Biochemist: The target is a bacterial FMN-binding domain-containing protein.

Target sequence: MNKNKIIFSLFLFACLLYASGIKDRAFEIINKNYNSPKIEIEKFQLNKSLKEKIELEVRQRFYQDYIYVYKIKIDDKEEGFAFIDNVLGKSMPITFMVIFDKKGDIKSSAILKYREPYGGAVSSEDWQSQFKGKNYKSSYSVGDEISAISGATISVNSVSMGIKKLAILFSHIKNDL

Starting minibinder: SNEPESEDKRIERDIELQEQIVFLEREIKKREDNPGRSEKEDAELKLYLILLPIVKKMKADNE

All structures and binding effects here are computed from modelled interfaces, not measured.

Would ordering E19A give me a better binder than I have now?

Structural biologist: Yes, a far better one is predicted, and it becomes the incumbent. Binder Glu19, in helix 1, lies against target Asn86 and Pro93 and forms a salt bridge with Lys113. Alanine still touches Asn86 and Pro93, while binder Glu16 gives up its hydrogen bonds to target Ser20 and pairs with Lys113 and Arg115. The likely reading is that a small side chain fits this spot better, with a neighbour supplying the charge.

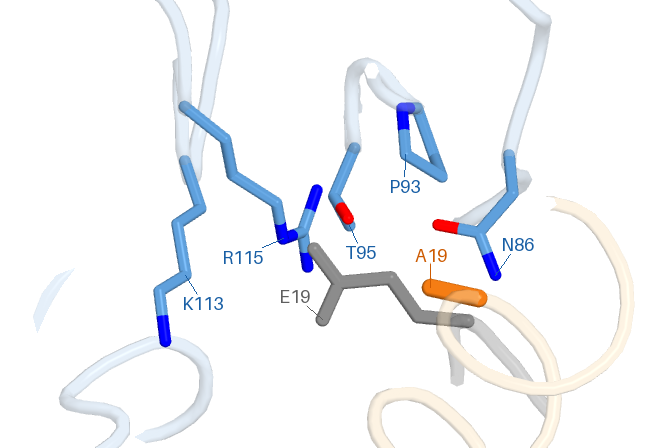
E19A beside target Asn86, Pro93, Lys113 and Arg115, with the old side chain gray, the new one orange and target residues blue. Throughout, dashed lines are the polar contacts of just the one model drawn; the discussion ignores those that don't recur across predictions.

Biochemist: With Ala19 in place, what's F23W likely to do to binding?

Structural biologist: Likely nothing, so phenylalanine stays. Either ring at this helix 1 position rests against target Met92 and Pro93. Tryptophan adds a hydrogen bond to the backbone of target Ser91, but the smaller ring apparently covers the patch well enough.

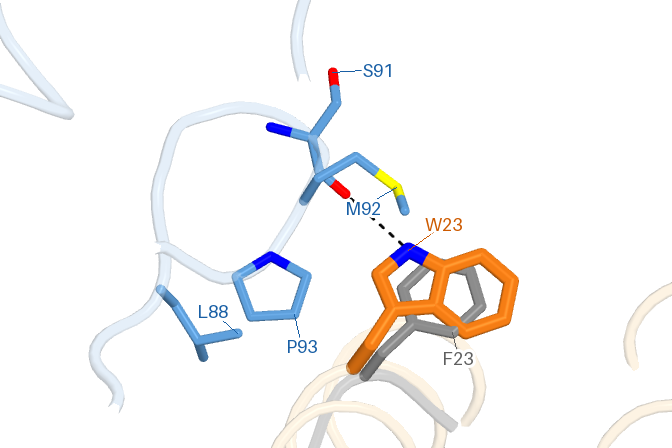
F23W with target Ser91, Met92 and Pro93.

Biochemist: How would you characterise the impact of I50K on the bound state?

Structural biologist: The modelled bound state is about as stable as before, and the edit is dropped. Neither isoleucine nor lysine at this helix 2 position makes lasting contact with the target, which may be why the added charge matters so little.

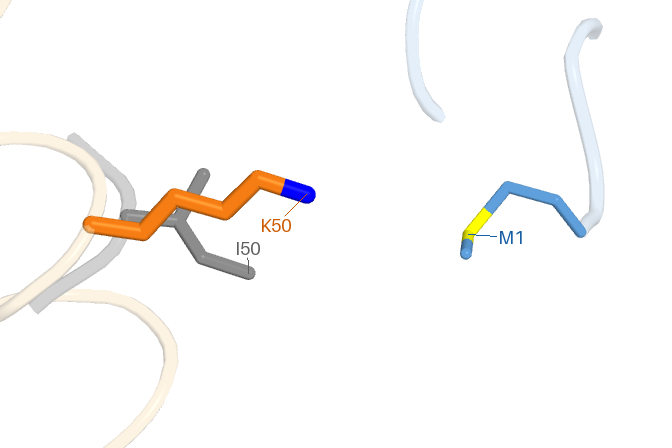
I50K shown with target Met1.

Biochemist: Which better describes the V22M variant: a stronger binder than the incumbent, or a weaker one?

Structural biologist: A stronger binder, by prediction, and the edit is carried forward. Binder Val22, in helix 1, touches target Tyr63 and Leu88. Methionine keeps those and also reaches Asn86 and Val87. Its longer, flexible side chain probably fills this largely nonpolar surface more completely.

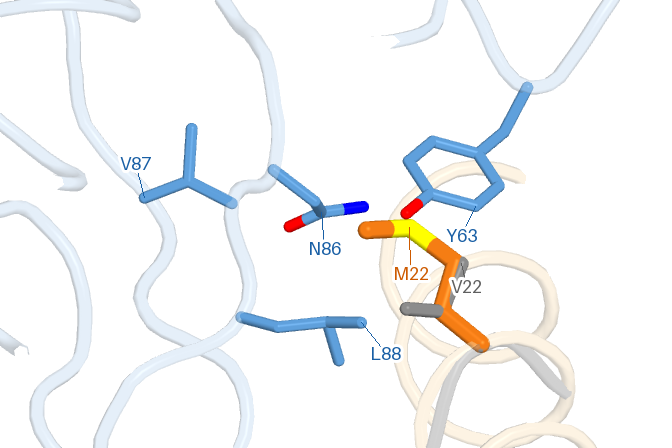
V22M among target Tyr63, Asn86, Val87 and Leu88.

Biochemist: Would adding E63Q give me a better binder?

Structural biologist: No, an equivalent one is expected, so the incumbent stands. Glu63, the binder's last residue, forms a salt bridge with target Lys43 and a hydrogen bond with Tyr66. Glutamine simply hydrogen-bonds to Lys43, which suggests the negative charge is dispensable.

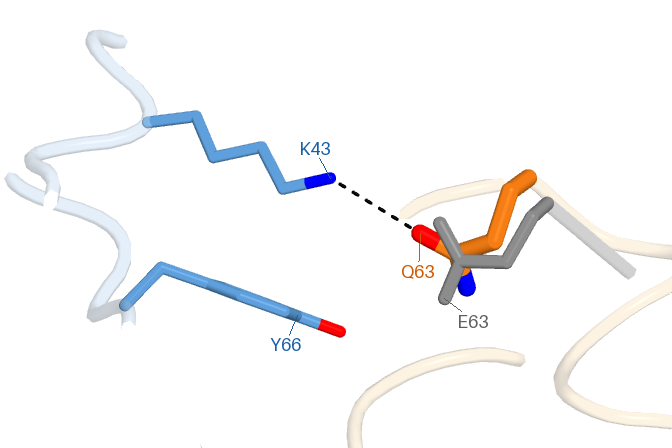
E63Q with target Lys43 and Tyr66.

Biochemist: What are N2I, D8L and E63Q together likely to do to binding?

Structural biologist: Likely enhance it, and all three join the incumbent. In the binder's N-terminal loop, Asn2 has no settled partner, whereas Ile2 lies along target Ile39 and Glu40 and pairs its backbone with that of Ile39. Binder Ser1 and Glu3 also gain hydrogen bonds to the target backbone, at Ile39 and Ile41.

In helix 1, Leu8 meets target Lys23 and Phe27 just as aspartate does, though a nonpolar side chain may suit the aromatic ring better. Binder Gln63 again hydrogen-bonds to target Lys43. Since E63Q alone is neutral, the gain probably involves N2I, D8L or both, but this step cannot separate them.

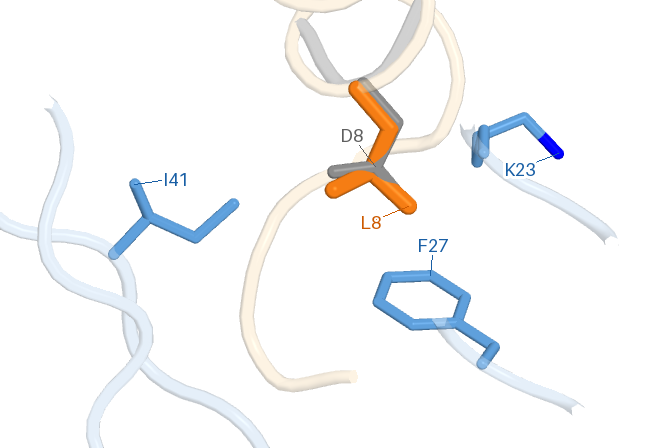
D8L with target Lys23, Phe27 and Ile41.

Biochemist: How does E12L affect the bound state?

Structural biologist: It is predicted to be destabilised, so glutamate stays. Binder Glu12, in helix 1, nestles against target Ser20, Ile22 and Lys23 and hydrogen-bonds to the backbone of Ile22 and Lys23. Leucine touches only Lys23 and cannot make those bonds, which is the probable cost. Hydrogen bonds from the binder's ends to target Ile39 and Lys43 also disappear.

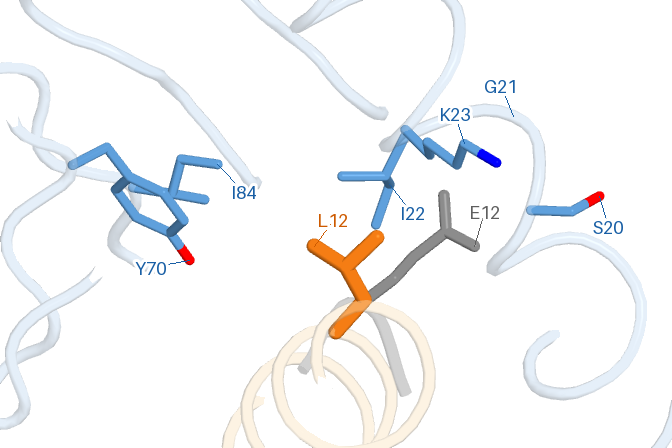
E12L beside target Ser20, Ile22 and Lys23.

Biochemist: Is a variant with E12T, R26T and M58N a stronger binder than the incumbent, or a weaker one?

Structural biologist: A weaker one in the predictions, and it is set aside. Binder Thr12 touches target Ile22 but lacks glutamate's backbone bonds. Further along helix 1, Arg26 hydrogen-bonds to the backbone of target Gly89, Lys90 and Ser91, while threonine retains only the contact with Leu88. In helix 2, Met58 leans on target Phe13, which asparagine does not hold. The binder's N-terminus also lets go of target Ile39. Any of these losses could contribute.

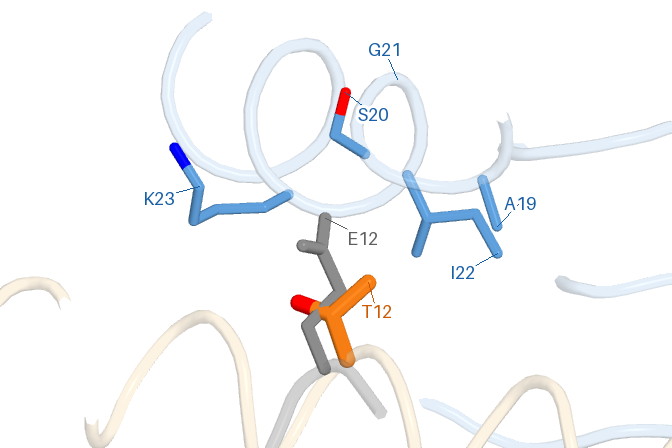
E12T with target Ser20, Gly21, Ile22 and Lys23.

Biochemist: Would ordering R13H get me a better binder?

Structural biologist: No, the computed binding is equivalent, and the edit is not kept. Binder Arg13, in helix 1, has no persistent target partner, and histidine only grazes target Ala19, so there seems little to gain or lose.

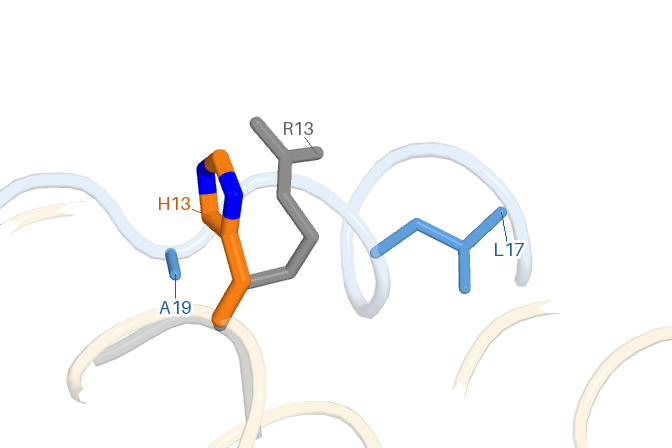
R13H with target Leu17 and Ala19.

Biochemist: What are S1N, E3V and S6E likely to do to binding?

Structural biologist: Likely nothing, leaving the incumbent in place. Binder Ser1 touches target Phe27 and bonds to the Ile39 backbone, whereas asparagine merely brushes Ile39. Binder Val3 trades a hydrogen bond to the backbone of target Ile41 for contact with Glu40. Position 6, in helix 1, stays off the target either way. These particular hydrogen bonds seem to be worth little, unless the edits offset one another.

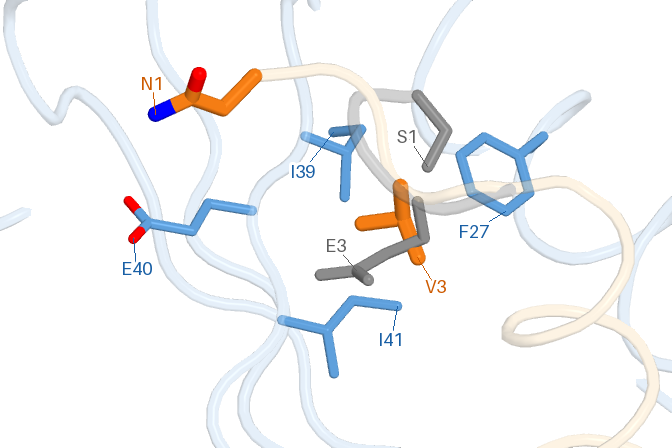
E3V and S1N with target Phe27, Ile39, Glu40 and Ile41.

Biochemist: How would you characterise the bound state with I15V, M22H and K59I?

Structural biologist: Destabilised, according to the modelling, so none is carried forward. Binder Val15, in helix 1, keeps isoleucine's contacts with target Ile84 and Asn86 and adds Ile22. Binder His22 gains a bond to the backbone of target Asn86 but loses Val87. In helix 2, Ile59 cannot reproduce lysine's hydrogen bonds to target Gln64 and Tyr66, and binder Asp14 also loses its bond to target Tyr68. A polar ring in methionine's place or the lost hydrogen bonds could be responsible, but no edit is isolated.

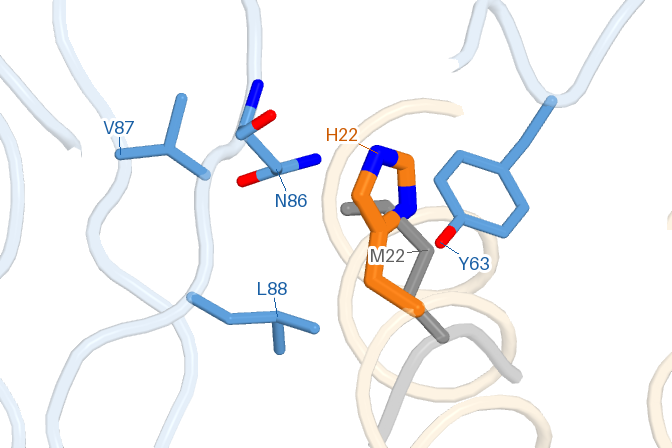
M22H among target Tyr63, Asn86, Val87 and Leu88.

Biochemist: Does E3V alone make a stronger binder or a weaker one?

Structural biologist: Neither; it is predicted to bind equivalently, and binder Glu3 remains. Valine sits against target Glu40 and Ile41 without glutamate's hydrogen bond. The bonds from binder Ser1 and Ile2 to target Ile39 go too, suggesting that this loop's exact pairing is not essential.

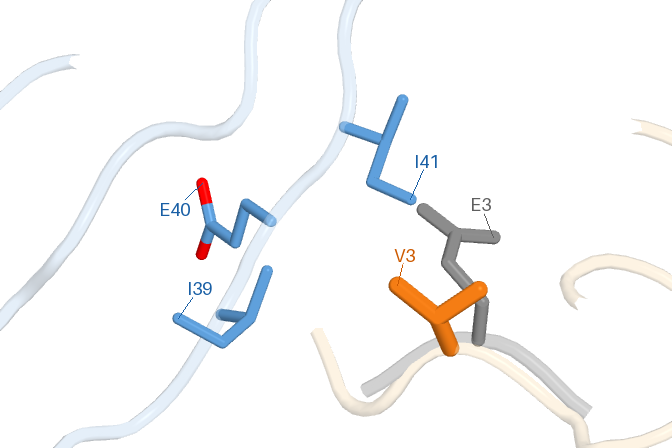
E3V beside target Ile39, Glu40 and Ile41.

Biochemist: Would I get a better binder by ordering R13L?

Structural biologist: No, expect an equivalent one, so arginine stays. Leucine gives this otherwise unengaged binder position a contact with target Tyr18, to no apparent benefit. Together with the histidine result, that points to a peripheral site.

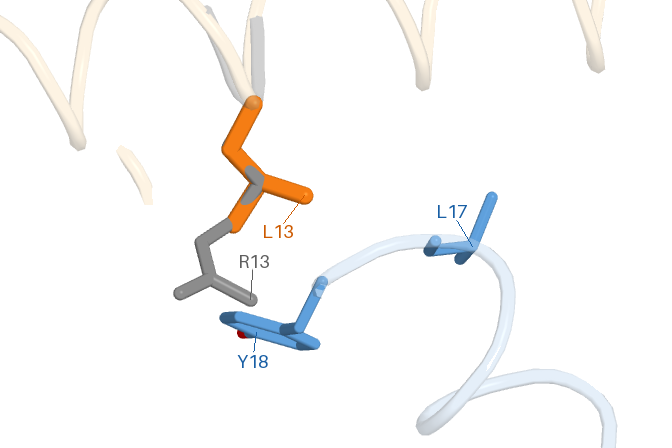
R13L with target Leu17 and Tyr18.

Biochemist: What's Q20W likely to do to binding?

Structural biologist: Likely nothing, and the incumbent holds. Binder Gln20, in helix 1, only skims target Leu16 and Arg115. Tryptophan spreads across target Phe13, Met92 and Arg115, while binder Glu16 picks up target Ser20 and Ile22. The contacts do not explain why this brings no gain.

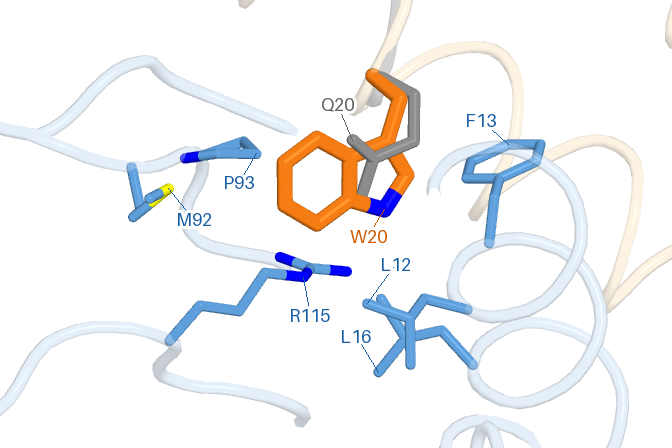
Q20W with target Phe13, Leu16, Met92 and Arg115.

Biochemist: And what is the impact of Q20A on the bound state?

Structural biologist: Its predicted stability is essentially unaltered, so glutamine is retained. Alanine gives up the faint contacts, and binder Glu16 again gains target Ser20 and Ile22. With large and small side chains faring alike, binder position 20 appears to contribute little.

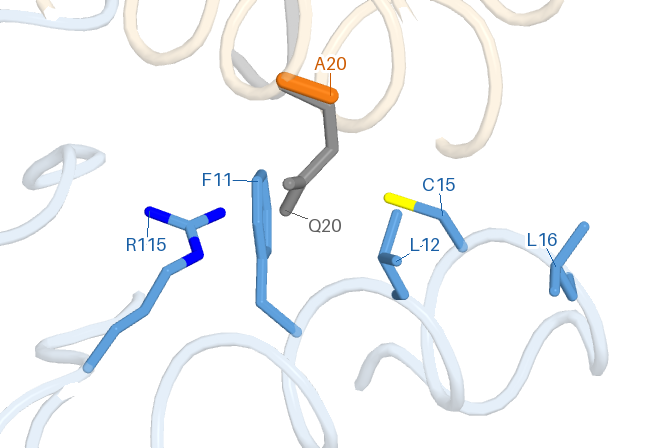
Q20A with target Leu12, Leu16 and Arg115.

Biochemist: Which describes L51K better, stronger than the incumbent or weaker?

Structural biologist: Neither; modelled binding is about the same, and the edit is left out. Binder Leu51, in helix 2, hardly reaches target Ser9, while lysine lies against Phe13, presumably through its hydrocarbon stem. That contact may be too marginal to matter.

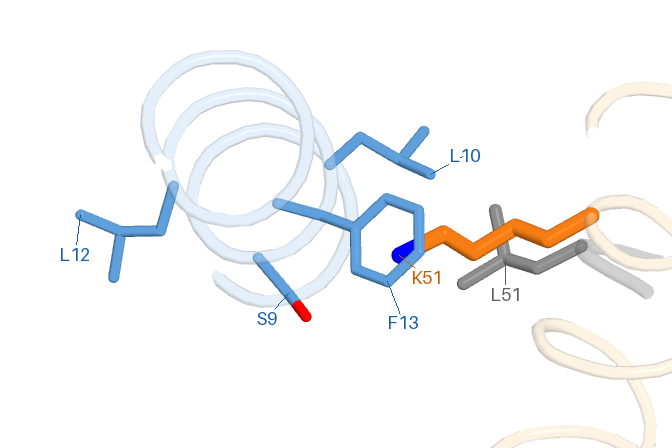
L51K with target Ser9 and Phe13.

Biochemist: Would ordering Q63M improve on what I have?

Structural biologist: No, it is predicted to be an equivalent binder, so Gln63 stays. Methionine exchanges the hydrogen bond to target Lys43 for contact with Tyr66. Charged, polar and nonpolar residues all seem acceptable at the binder's C-terminus.

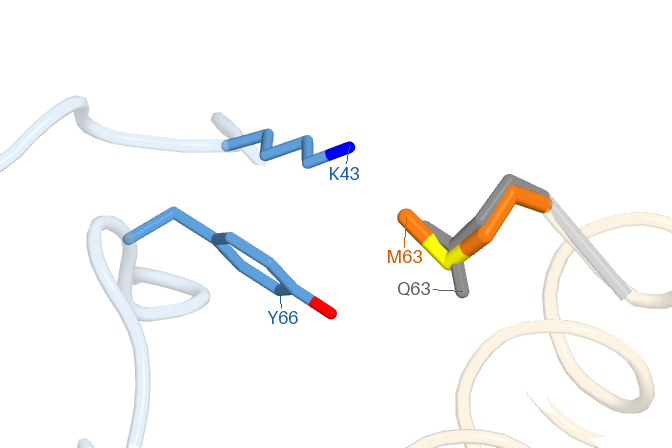
Q63M beside target Lys43 and Tyr66.

Biochemist: Which design comes out best overall?

Structural biologist: The one carrying N2I, D8L, E19A, V22M and E63Q. It is predicted to bind far better than the start, and its interface is modelled with confidence.

Final sequence: SIEPESELKRIERDIELQAQIMFLEREIKKREDNPGRSEKEDAELKLYLILLPIVKKMKADNQ

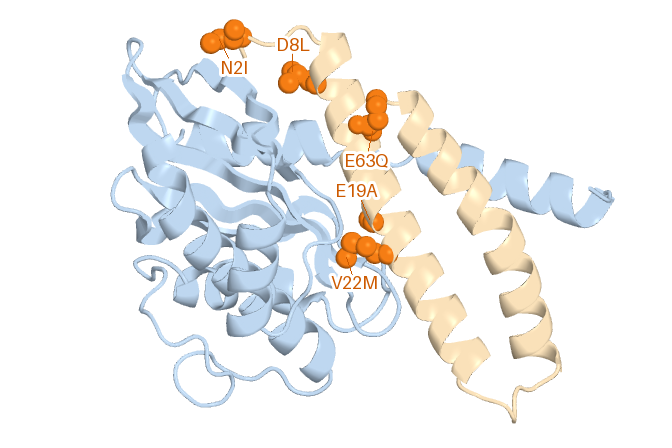
The whole final complex, with the target pale blue, the binder pale orange and side chains that differ from the start as orange spheres.

Biochemist: So what does this target want from a binder?

Structural biologist: The predictions favor an interface carried mainly by helix 1. The clearest preferences are a small residue at binder position 19, against target Asn86 and Pro93; a long nonpolar one at 22, across target Tyr63, Val87 and Leu88; and glutamate at 12, to bond with the backbone of target Ile22 and Lys23. Nonpolar residues at binder positions 2 and 8 are favored jointly, and either phenylalanine or tryptophan serves at 23.

Binder Arg26, Met58 and Lys59 look worth keeping, although that evidence comes from combined edits. On contacts alone, so do binder Asp14, facing target Tyr66 and Tyr68, and binder Glu16, facing target Lys113 and Arg115.

On the binder, avoid glutamate at 19 and leucine at 12, and be wary of shortening Arg26 or placing a polar ring at 22. Expect little from positions 3, 13, 20, 50, 51 and 63, where the substitutions tried leave predicted binding about the same even when they add contacts.